Q: The target is a transcriptional regulator from Flavobacteriales, possibly a single domain of it: MNITKKFRVVKKGDNPALGNFVRYYLHQNQVAMKTVSDGLGVRYSTLNNYLKNTSFQFTILWRMSQIVNYNFLMDLGEWLGIPYETKAEKALKEQLESLHKENQALQKENELLRELLKR

The starting design is an 84-residue minibinder: YHYFSDEELRRITLTREQLRAALSQLDDPEVNARVAEAFDRNGGLTLLQFRDLALEIARERGGDDAEDVADLAEAAEFVAALDQ

Modelled complex:
């Protein structure tokens, strides 16, 4: 991913240009600007003014995320780069560990059964 | 907040795909038709030519609609900037 085009920054971790970030998503995913402006209840030029800025009110970003059904917050969270384990990630790690242990037990049982069948 | 210098606006041309992407942001049939006609007549459009046409149409409409049409020039610059 081109961080200059998506976030309009030159260095990892830099504060992204929020307007550019949203505009990039809409373009790349062929989401009409009208979909967003209608959802926000604003004219095209009002939405365009939001998307020109490096920042705008958090509530606007929240509403945009809902309107287009895309989690801009998680996308930005991954860019921010501060470690955070979601509940889902924790659950998957626990499930993976459990399945790994079960796989090891079954492999050991398979080895024992194969040894018994040699005679 | 600008994507290109004045010199770049005169030099950079829009592809048909870039033009369609920019026009879809407002999706106004009259604007779409006039821009398509100008593109075909000139064998393409620079960013400056697109901006001038958008401003011309904006002046004809006036009112709140004028601001919407004028802002399409920034849409075209954004789309072109993605390819730089």
């Amino acid at each position: 991913m081109n961080i200059t085009k998506k976030f309009r920054v030159v260095k990892k971790g830099d504060n992204p240009a929020l307007g550019n970030f949203v505009r990039y998503y809409l373009h790349q995913n062929q989401v009409a600007m009208k979909t967003v402006s209608d959802g926000l209840g604003v004219r095209y030029s009002t939405l365009n003014n939001y998307l020109k800025n490096t920042s705008f009110q958090f509530t606007i970003l929240w509403r945009m995320s809902q309107i287009v059904n895309y989690n801009f917050l998680m996308d930005l969270g991954e860019w921010l780069g501060i470690p955070y384990e979601t509940k889902a990630e924790k659950a998957l790690k626990e499930q993976l560990e459990s399945l790994h242990k079960e796989n090891q037990a079954l492999q050991k049982e398979n080895e024992l059964l194969r040894e018994l069948l040699k005679r | 907040y600008h994507y290109f210098s004045d010199e770049e606006l005169r030099r950079i041309t829009l592809t048909r795909e870039q033009l369609r992407a920019a026009l879809s942001q407002l999706d106004d049939p009259e604007v779409n038709a006039r821009v398509a006609e100008a593109f075909d007549r000139n064998g393409g459009l620079t960013l400056l030519q697109f901006r001038d046409l958008a401003l011309e149409i904006a002046r004809e409409r006036g009112g709140d609609d004028a601001e919407d049409v004028a802002d399409l020039a920034e849409a075209a610059e954004f789309v072109a900037a993605l390819d730089q």

How does it sit?

A: Every structure and binding outcome here is computed, not measured. The binder's helix 5 supplies most of the interface. Its acidic residues meet the target's Arg43, Ser45, Asn48 and Lys52, while its hydrophobic end lies against the target's Arg23, Tyr24 and His27. From helix 2, binder Gln25 and Leu26 reach the target's Tyr44.

Q: Tell me if Tyr1 to Phe with Gln25 to Asn compromises binding. Binder Tyr1 only grazes the target's Arg8 and Lys52; Gln25 touches its Met33 and hydrogen-bonds to its Tyr44.

A: No, predicted binding is intact, and the starting design remains the current lead. Phe1 meets the target's Phe7. Asn25 exchanges the Tyr44 hydrogen bond for bonds to the target's backbone at Met33 and Lys34, apparently an even trade.

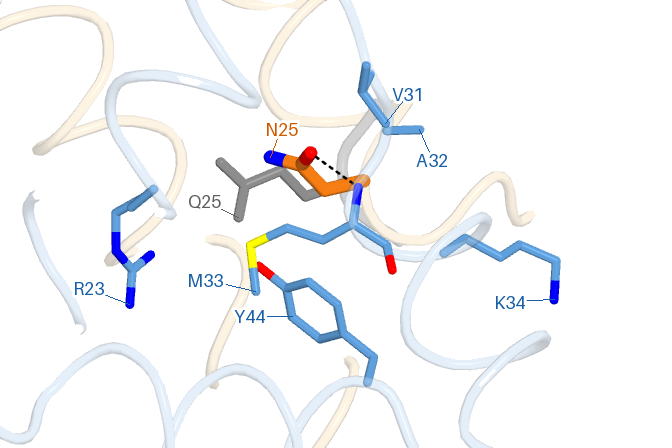
Binder Gln25 to Asn near target Met33, Lys34 and Tyr44, with the old side chain gray, the new one orange and target residues blue. The close-ups each come from a single predicted structure, whose polar contacts are dashed; the text follows the consensus of the predictions, so the two can differ.

Q: Binder Asp64, in a loop, touches the target's Arg43 and bonds to it through the backbone. Is Asp64 to Glu predicted to bind more strongly?

A: No, it appears comparable and is set aside. The longer acid adds a salt bridge to Arg43, but binder Asp65 and Asp68 already pair with that arginine, so another may add little.

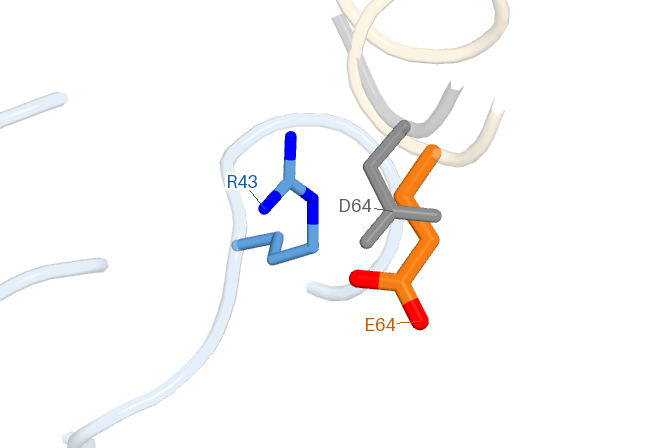
Binder Asp64 to Glu beside target Arg43.

Q: Binder Leu26 rests against the target's Tyr44. Would Leu26 to Tyr improve on the current lead?

A: Yes, a large predicted improvement, making this the current lead. Tyr26 touches the target's Lys34 as well as Tyr44, and binder Gln25 gains a hydrogen bond to the target's Met33 backbone. The ring probably helps by spanning the lysine's hydrocarbon stem and the tyrosine.

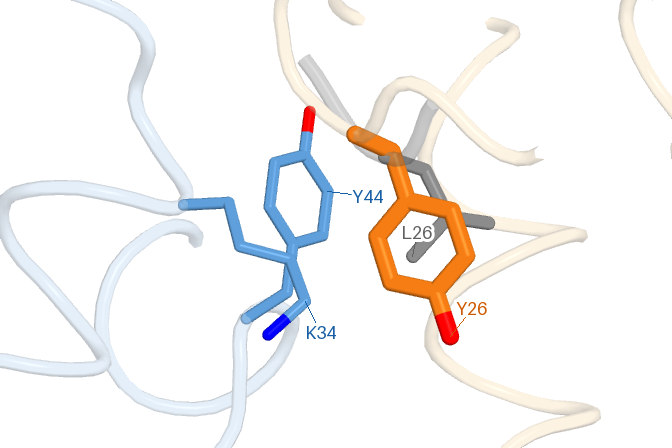
Binder Leu26 to Tyr beside target Lys34 and Tyr44.

Q: Binder Glu74, in helix 5, hydrogen-bonds to the target's Asn48 and forms a salt bridge with its Lys52. What's Glu74 to Asp likely to do to binding?

A: Likely enhance it, so the edit joins the current lead. Asp74 keeps those bonds and also nestles against Asn48, while binder Phe78 gains contact with the target's Tyr24. The shorter side chain may let the helix fit more snugly.

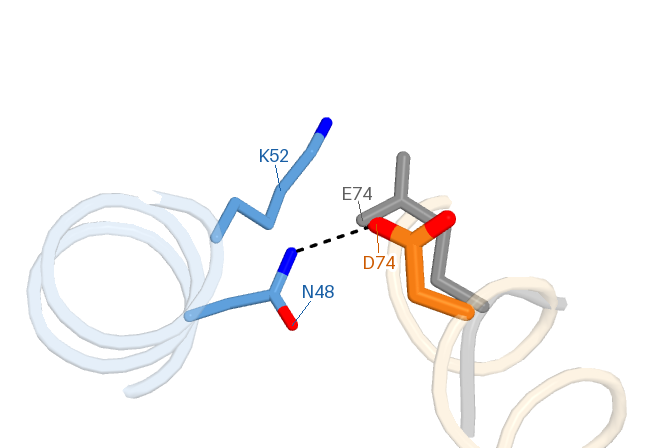
Binder Glu74 to Asp with target Asn48 and Lys52.

Q: Would you expect Tyr26 to Phe to destabilise the complex? That binder tyrosine lies against the target's Lys34 and Tyr44.

A: No, stability likely stays the same, and Tyr26 is retained. Phenylalanine makes the same contacts, suggesting the hydroxyl contributes little.

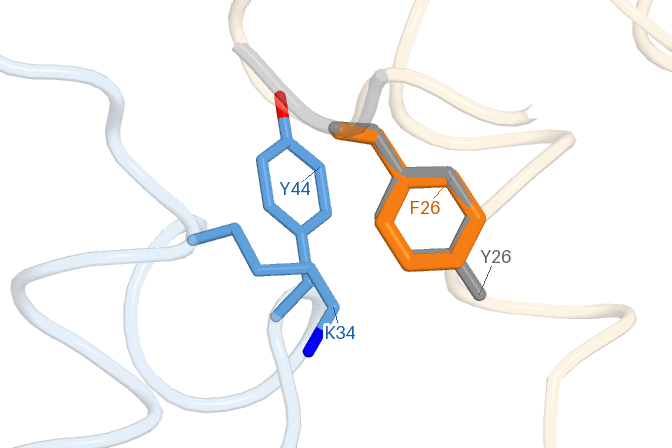
Binder Tyr26 to Phe next to target Lys34 and Tyr44.

Q: Any binding benefit from Tyr26 to Leu with Val35 to Phe? Binder Tyr26 spans the target's Lys34 and Tyr44; Val35, in helix 3, has no consistent target contact.

A: No predicted benefit or harm, and neither edit is kept. Phe35 also stays off the interface, and binder Leu72 loses touch with Tyr44. Unlike the starting leucine, this Leu26 reaches Lys34, so that reach may matter more than aromaticity, though the paired edit clouds the comparison.

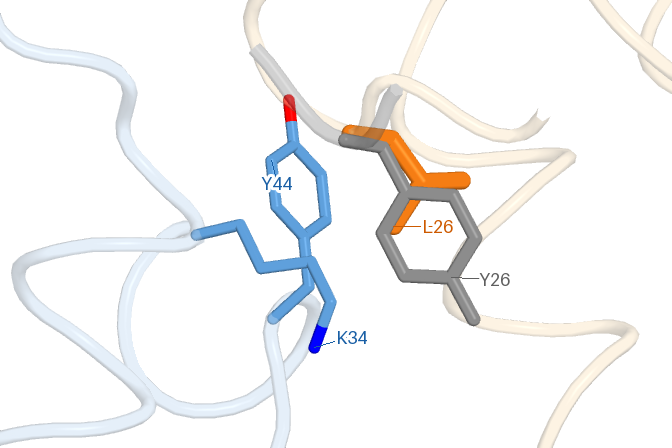
Binder Tyr26 to Leu with target Lys34 and Tyr44.

Q: Binder Ser24, in helix 2, just brushes the target's Ala32. Tell me if Ser24 to Arg compromises binding.

A: No, modelled binding is about the same, and the current lead stands. Arginine hardly meets Ala32 either, so the position seems peripheral.

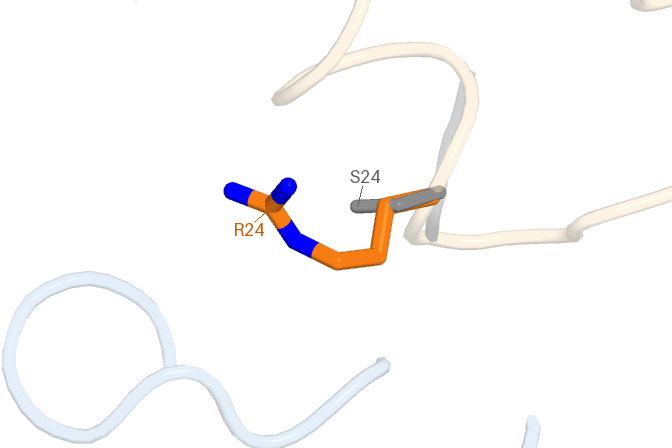
Binder Ser24 to Arg, with no target residue near enough to draw.

Q: Binder Leu82, at the end of helix 5, touches the target's Ile3, Phe7, Tyr24 and His27. Is Leu82 to Ile predicted to bind more strongly?

A: No, it appears comparable, so leucine stays. Isoleucine loses Ile3 but keeps the rest, suggesting some freedom of shape here.

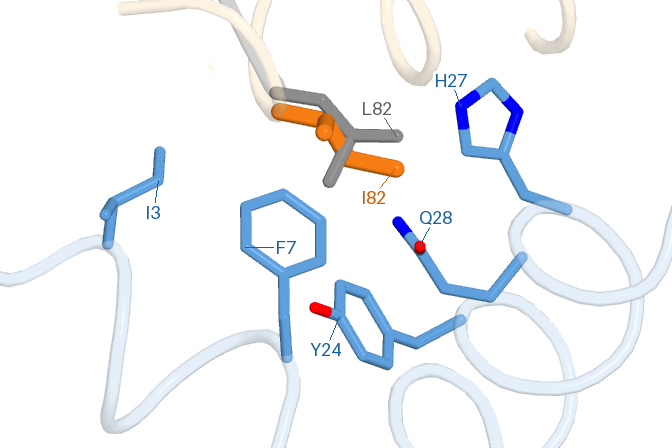
Binder Leu82 to Ile among target Ile3, Phe7, Tyr24 and His27.

Q: Would Phe78 to Tyr with Leu82 to His be an improvement? Both binder residues touch the target's Phe7, Tyr24 and His27; Phe78 also meets Arg23, and Leu82 meets Ile3.

A: No, roughly equal in the predictions, and neither is adopted. Tyr78 keeps Arg23 and His27 and hydrogen-bonds to the Tyr24 backbone, while His82 touches only the target's Lys5. The new bond may offset lost packing, but the effects can't be separated.

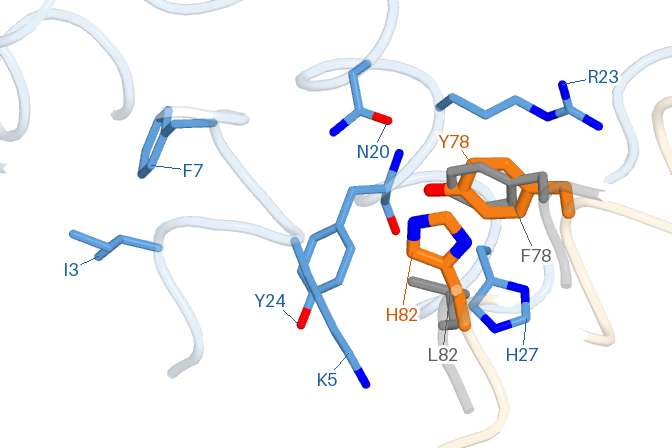
Binder Phe78 to Tyr and Leu82 to His near target Lys5, Arg23, Tyr24 and His27.

Q: What's Ser24 to Arg with Ala81 to Trp likely to do to binding? Binder Ser24 skims the target's Ala32, and Ala81, in helix 5, touches its Phe7.

A: Likely enhance it, and both edits enter the current lead. Trp81 lies against the target's Lys5, Arg8 and Asn20, with a backbone hydrogen bond to Lys5. Binder Tyr1 gains bonds to the target's backbone at Asn20 and Lys52, though binder Phe78 and Leu82 lose Phe7. Arg24 remains peripheral and was neutral alone, so the broad tryptophan ring probably accounts for the gain.

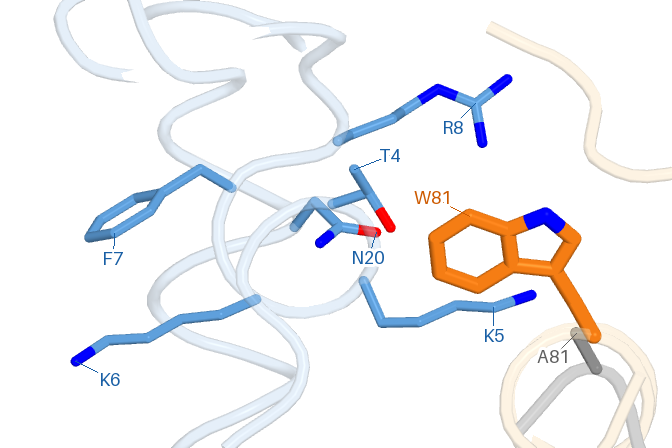
Binder Ala81 to Trp near target Lys5, Phe7, Arg8 and Asn20.

Q: Would you expect Ala21 to Gln with Asp74 to Asn to destabilise the complex? Binder Ala21 grazes the target's His27, while Asp74 bonds to its Asn48 and Lys52.

A: Yes, it is likely destabilised by a wide margin, and both edits are dropped. Gln21 settles against His27. Asn74 loses the Asn48 bond and Lys52 salt bridge, bonding instead to the target's Arg23, and binder Tyr1 loses hydrogen bonds too. Those losses may contribute, but neither edit is isolated.

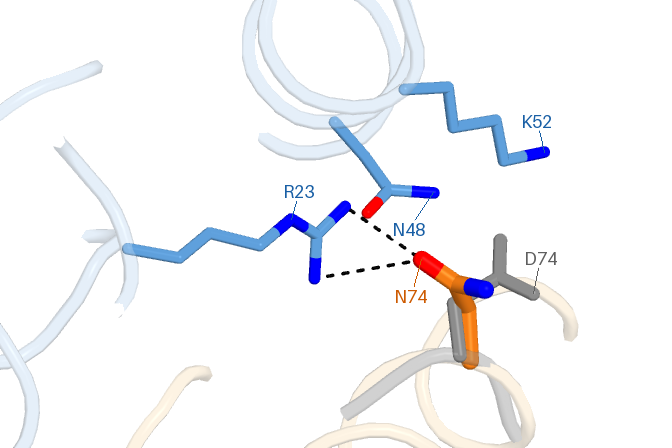
Binder Asp74 to Asn with target Arg23, Asn48 and Lys52.

Q: Any binding benefit from Tyr26 to Ile, where the binder's ring covers the target's Lys34 and Tyr44?

A: None. It's a predicted liability, so tyrosine stays. Ile26 touches Tyr44 alone, as the starting leucine did, supporting the inference that this position should reach Lys34 too.

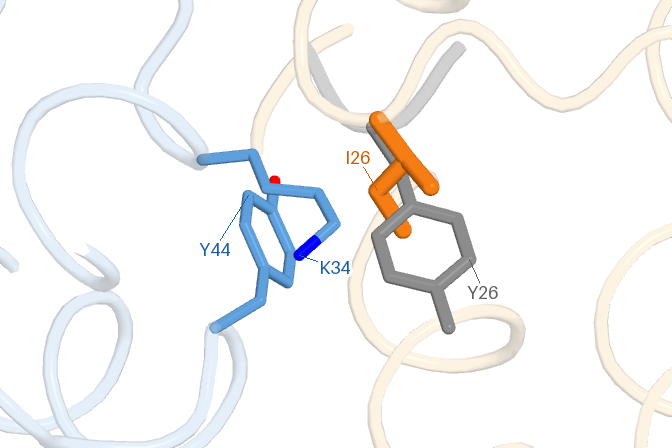
Binder Tyr26 to Ile alongside target Lys34 and Tyr44.

Q: Tell me if Ala21 to Leu compromises binding. That helix 2 alanine makes only glancing contact with the target's His27.

A: No, predicted binding is intact, and the current lead is unchanged. Leucine scarcely reaches His27 either. Binder Arg24 picks up the target's Gln30, to no evident advantage.

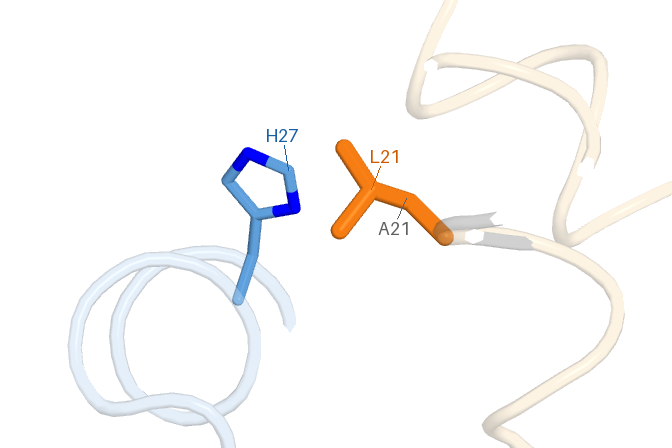
Binder Ala21 to Leu near target His27.

Q: Is Gln25 to Ala with Glu67 to Met predicted to bind more strongly? Binder Gln25 touches the target's Met33 and Tyr44 and bonds to its backbone at Met33 and Lys34; Glu67 rests on its Ser45.

A: No, it appears comparable, and neither is kept. Ala25 retains the packing and bonds to Met33 and Lys34 through its own backbone, so the glutamine side chain seems dispensable. Met67 still touches Ser45.

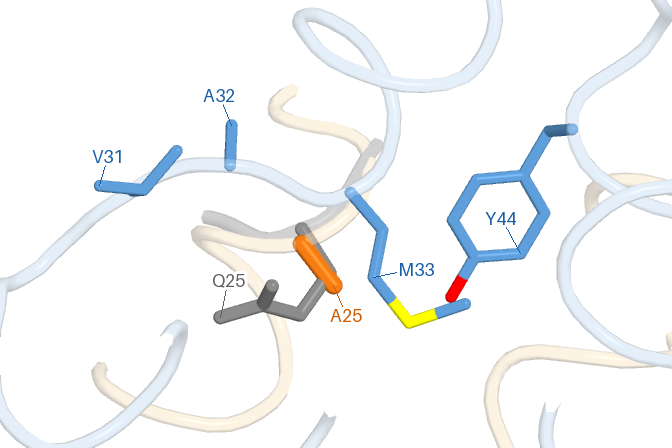
Binder Gln25 to Ala near target Ala32, Met33 and Tyr44.

Q: Would Glu67 to Asp, at that binder contact with the target's Ser45, improve on the current lead?

A: No, it is predicted to be roughly equal, so Glu67 remains. Aspartate hardly reaches Ser45, suggesting this contact carries little weight.

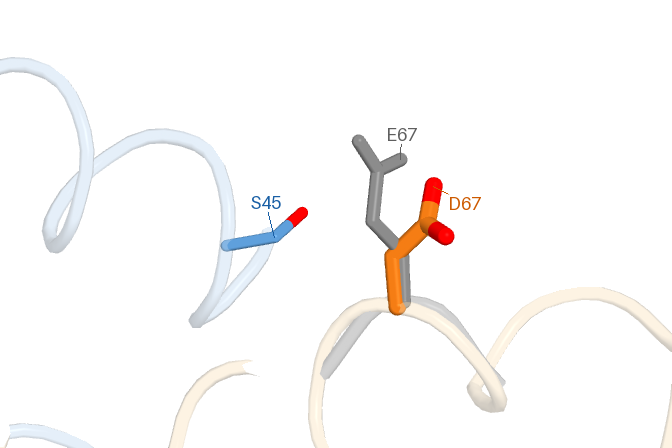
Binder Glu67 to Asp beside target Ser45.

Q: Binder Asp68, in helix 5, forms a salt bridge with the target's Arg43, touches its Tyr44, and hydrogen-bonds to its Ser45 side chain and backbone. What's Asp68 to Phe likely to do to binding?

A: Likely diminish it sharply, so aspartate stays. Phe68 keeps only the Tyr44 contact, and binder Tyr1 and Gln25 lose bonds to the target's backbone. Binder Glu67 pairs with Arg43 instead, but that apparently cannot replace a small carboxylate satisfying both Arg43 and Ser45.

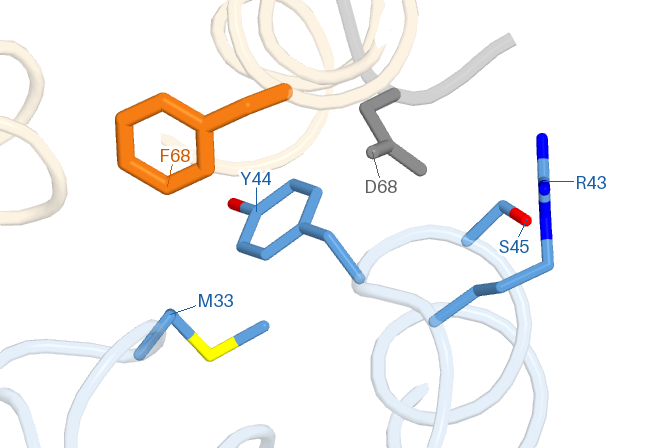
Binder Asp68 to Phe with target Arg43, Tyr44 and Ser45.

Q: Would you expect Asp74 to Tyr to destabilise the complex? The binder's aspartate bonds to the target's Asn48 and Lys52.

A: No, stability likely stays the same, and Asp74 is retained. Tyr74 gives up those bonds but lies against the target's Arg23 and Lys52. Ring packing may compensate, so lost charge alone is unlikely to explain the poor prediction for the design carrying Asn74.

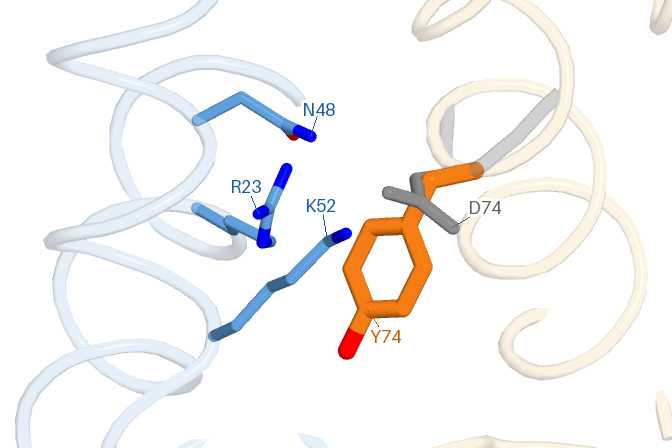
Binder Asp74 to Tyr among target Arg23, Asn48 and Lys52.

Q: Any binding benefit from Arg24 to Leu, where the binder just brushes the target's Ala32?

A: No benefit or harm is predicted, and arginine stays. Leucine is similarly remote from Ala32, consistent with a position that contributes little.

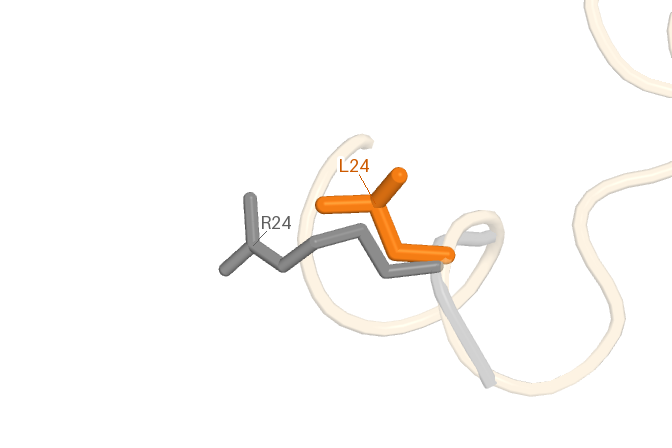
Binder Arg24 to Leu, with no target residue within drawing range.

Q: Which design is best overall?

A: The one carrying Ser24 to Arg, Leu26 to Tyr, Glu74 to Asp and Ala81 to Trp. It is predicted to bind far better than the start, with a confidently modelled interface: YHYFSDEELRRITLTREQLRAALRQYDDPEVNARVAEAFDRNGGLTLLQFRDLALEIARERGGDDAEDVADLADAAEFVAWLDQ

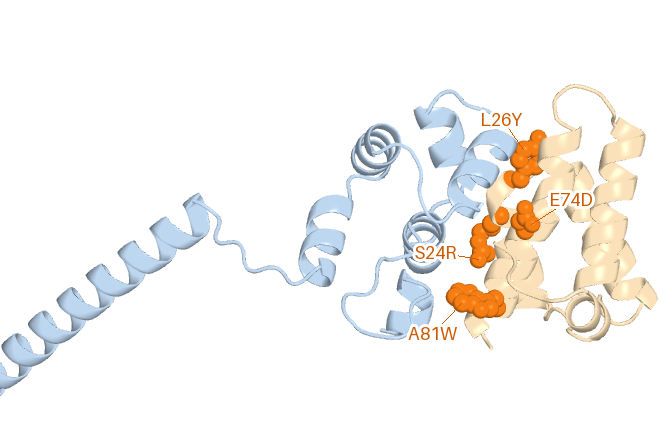
The final complex, with the target pale blue, the binder pale orange and side chains that differ from the start as orange spheres.

Q: What does this target want from a binder?

A: The predictions favor a helix with an acidic stretch and a hydrophobic end. They favor aspartate at binder position 68, facing the target's Arg43 and Ser45, and aspartate over glutamate at 74, facing its Asn48 and Lys52, although tyrosine also serves there. Binder Asp71 bonds to Asn48 too, but is untested.

They also favor tryptophan at binder position 81, against the target's Lys5, Arg8 and Asn20, and a side chain at 26 that reaches both its Lys34 and Tyr44, such as tyrosine or phenylalanine. Binder positions 78 and 82 cover the target's Tyr24 and His27 but accept some variation, while 24, 25, 64 and 67 tolerate the replacements tried. The predictions argue against phenylalanine at 68, isoleucine at 26, and Gln21 combined with Asn74.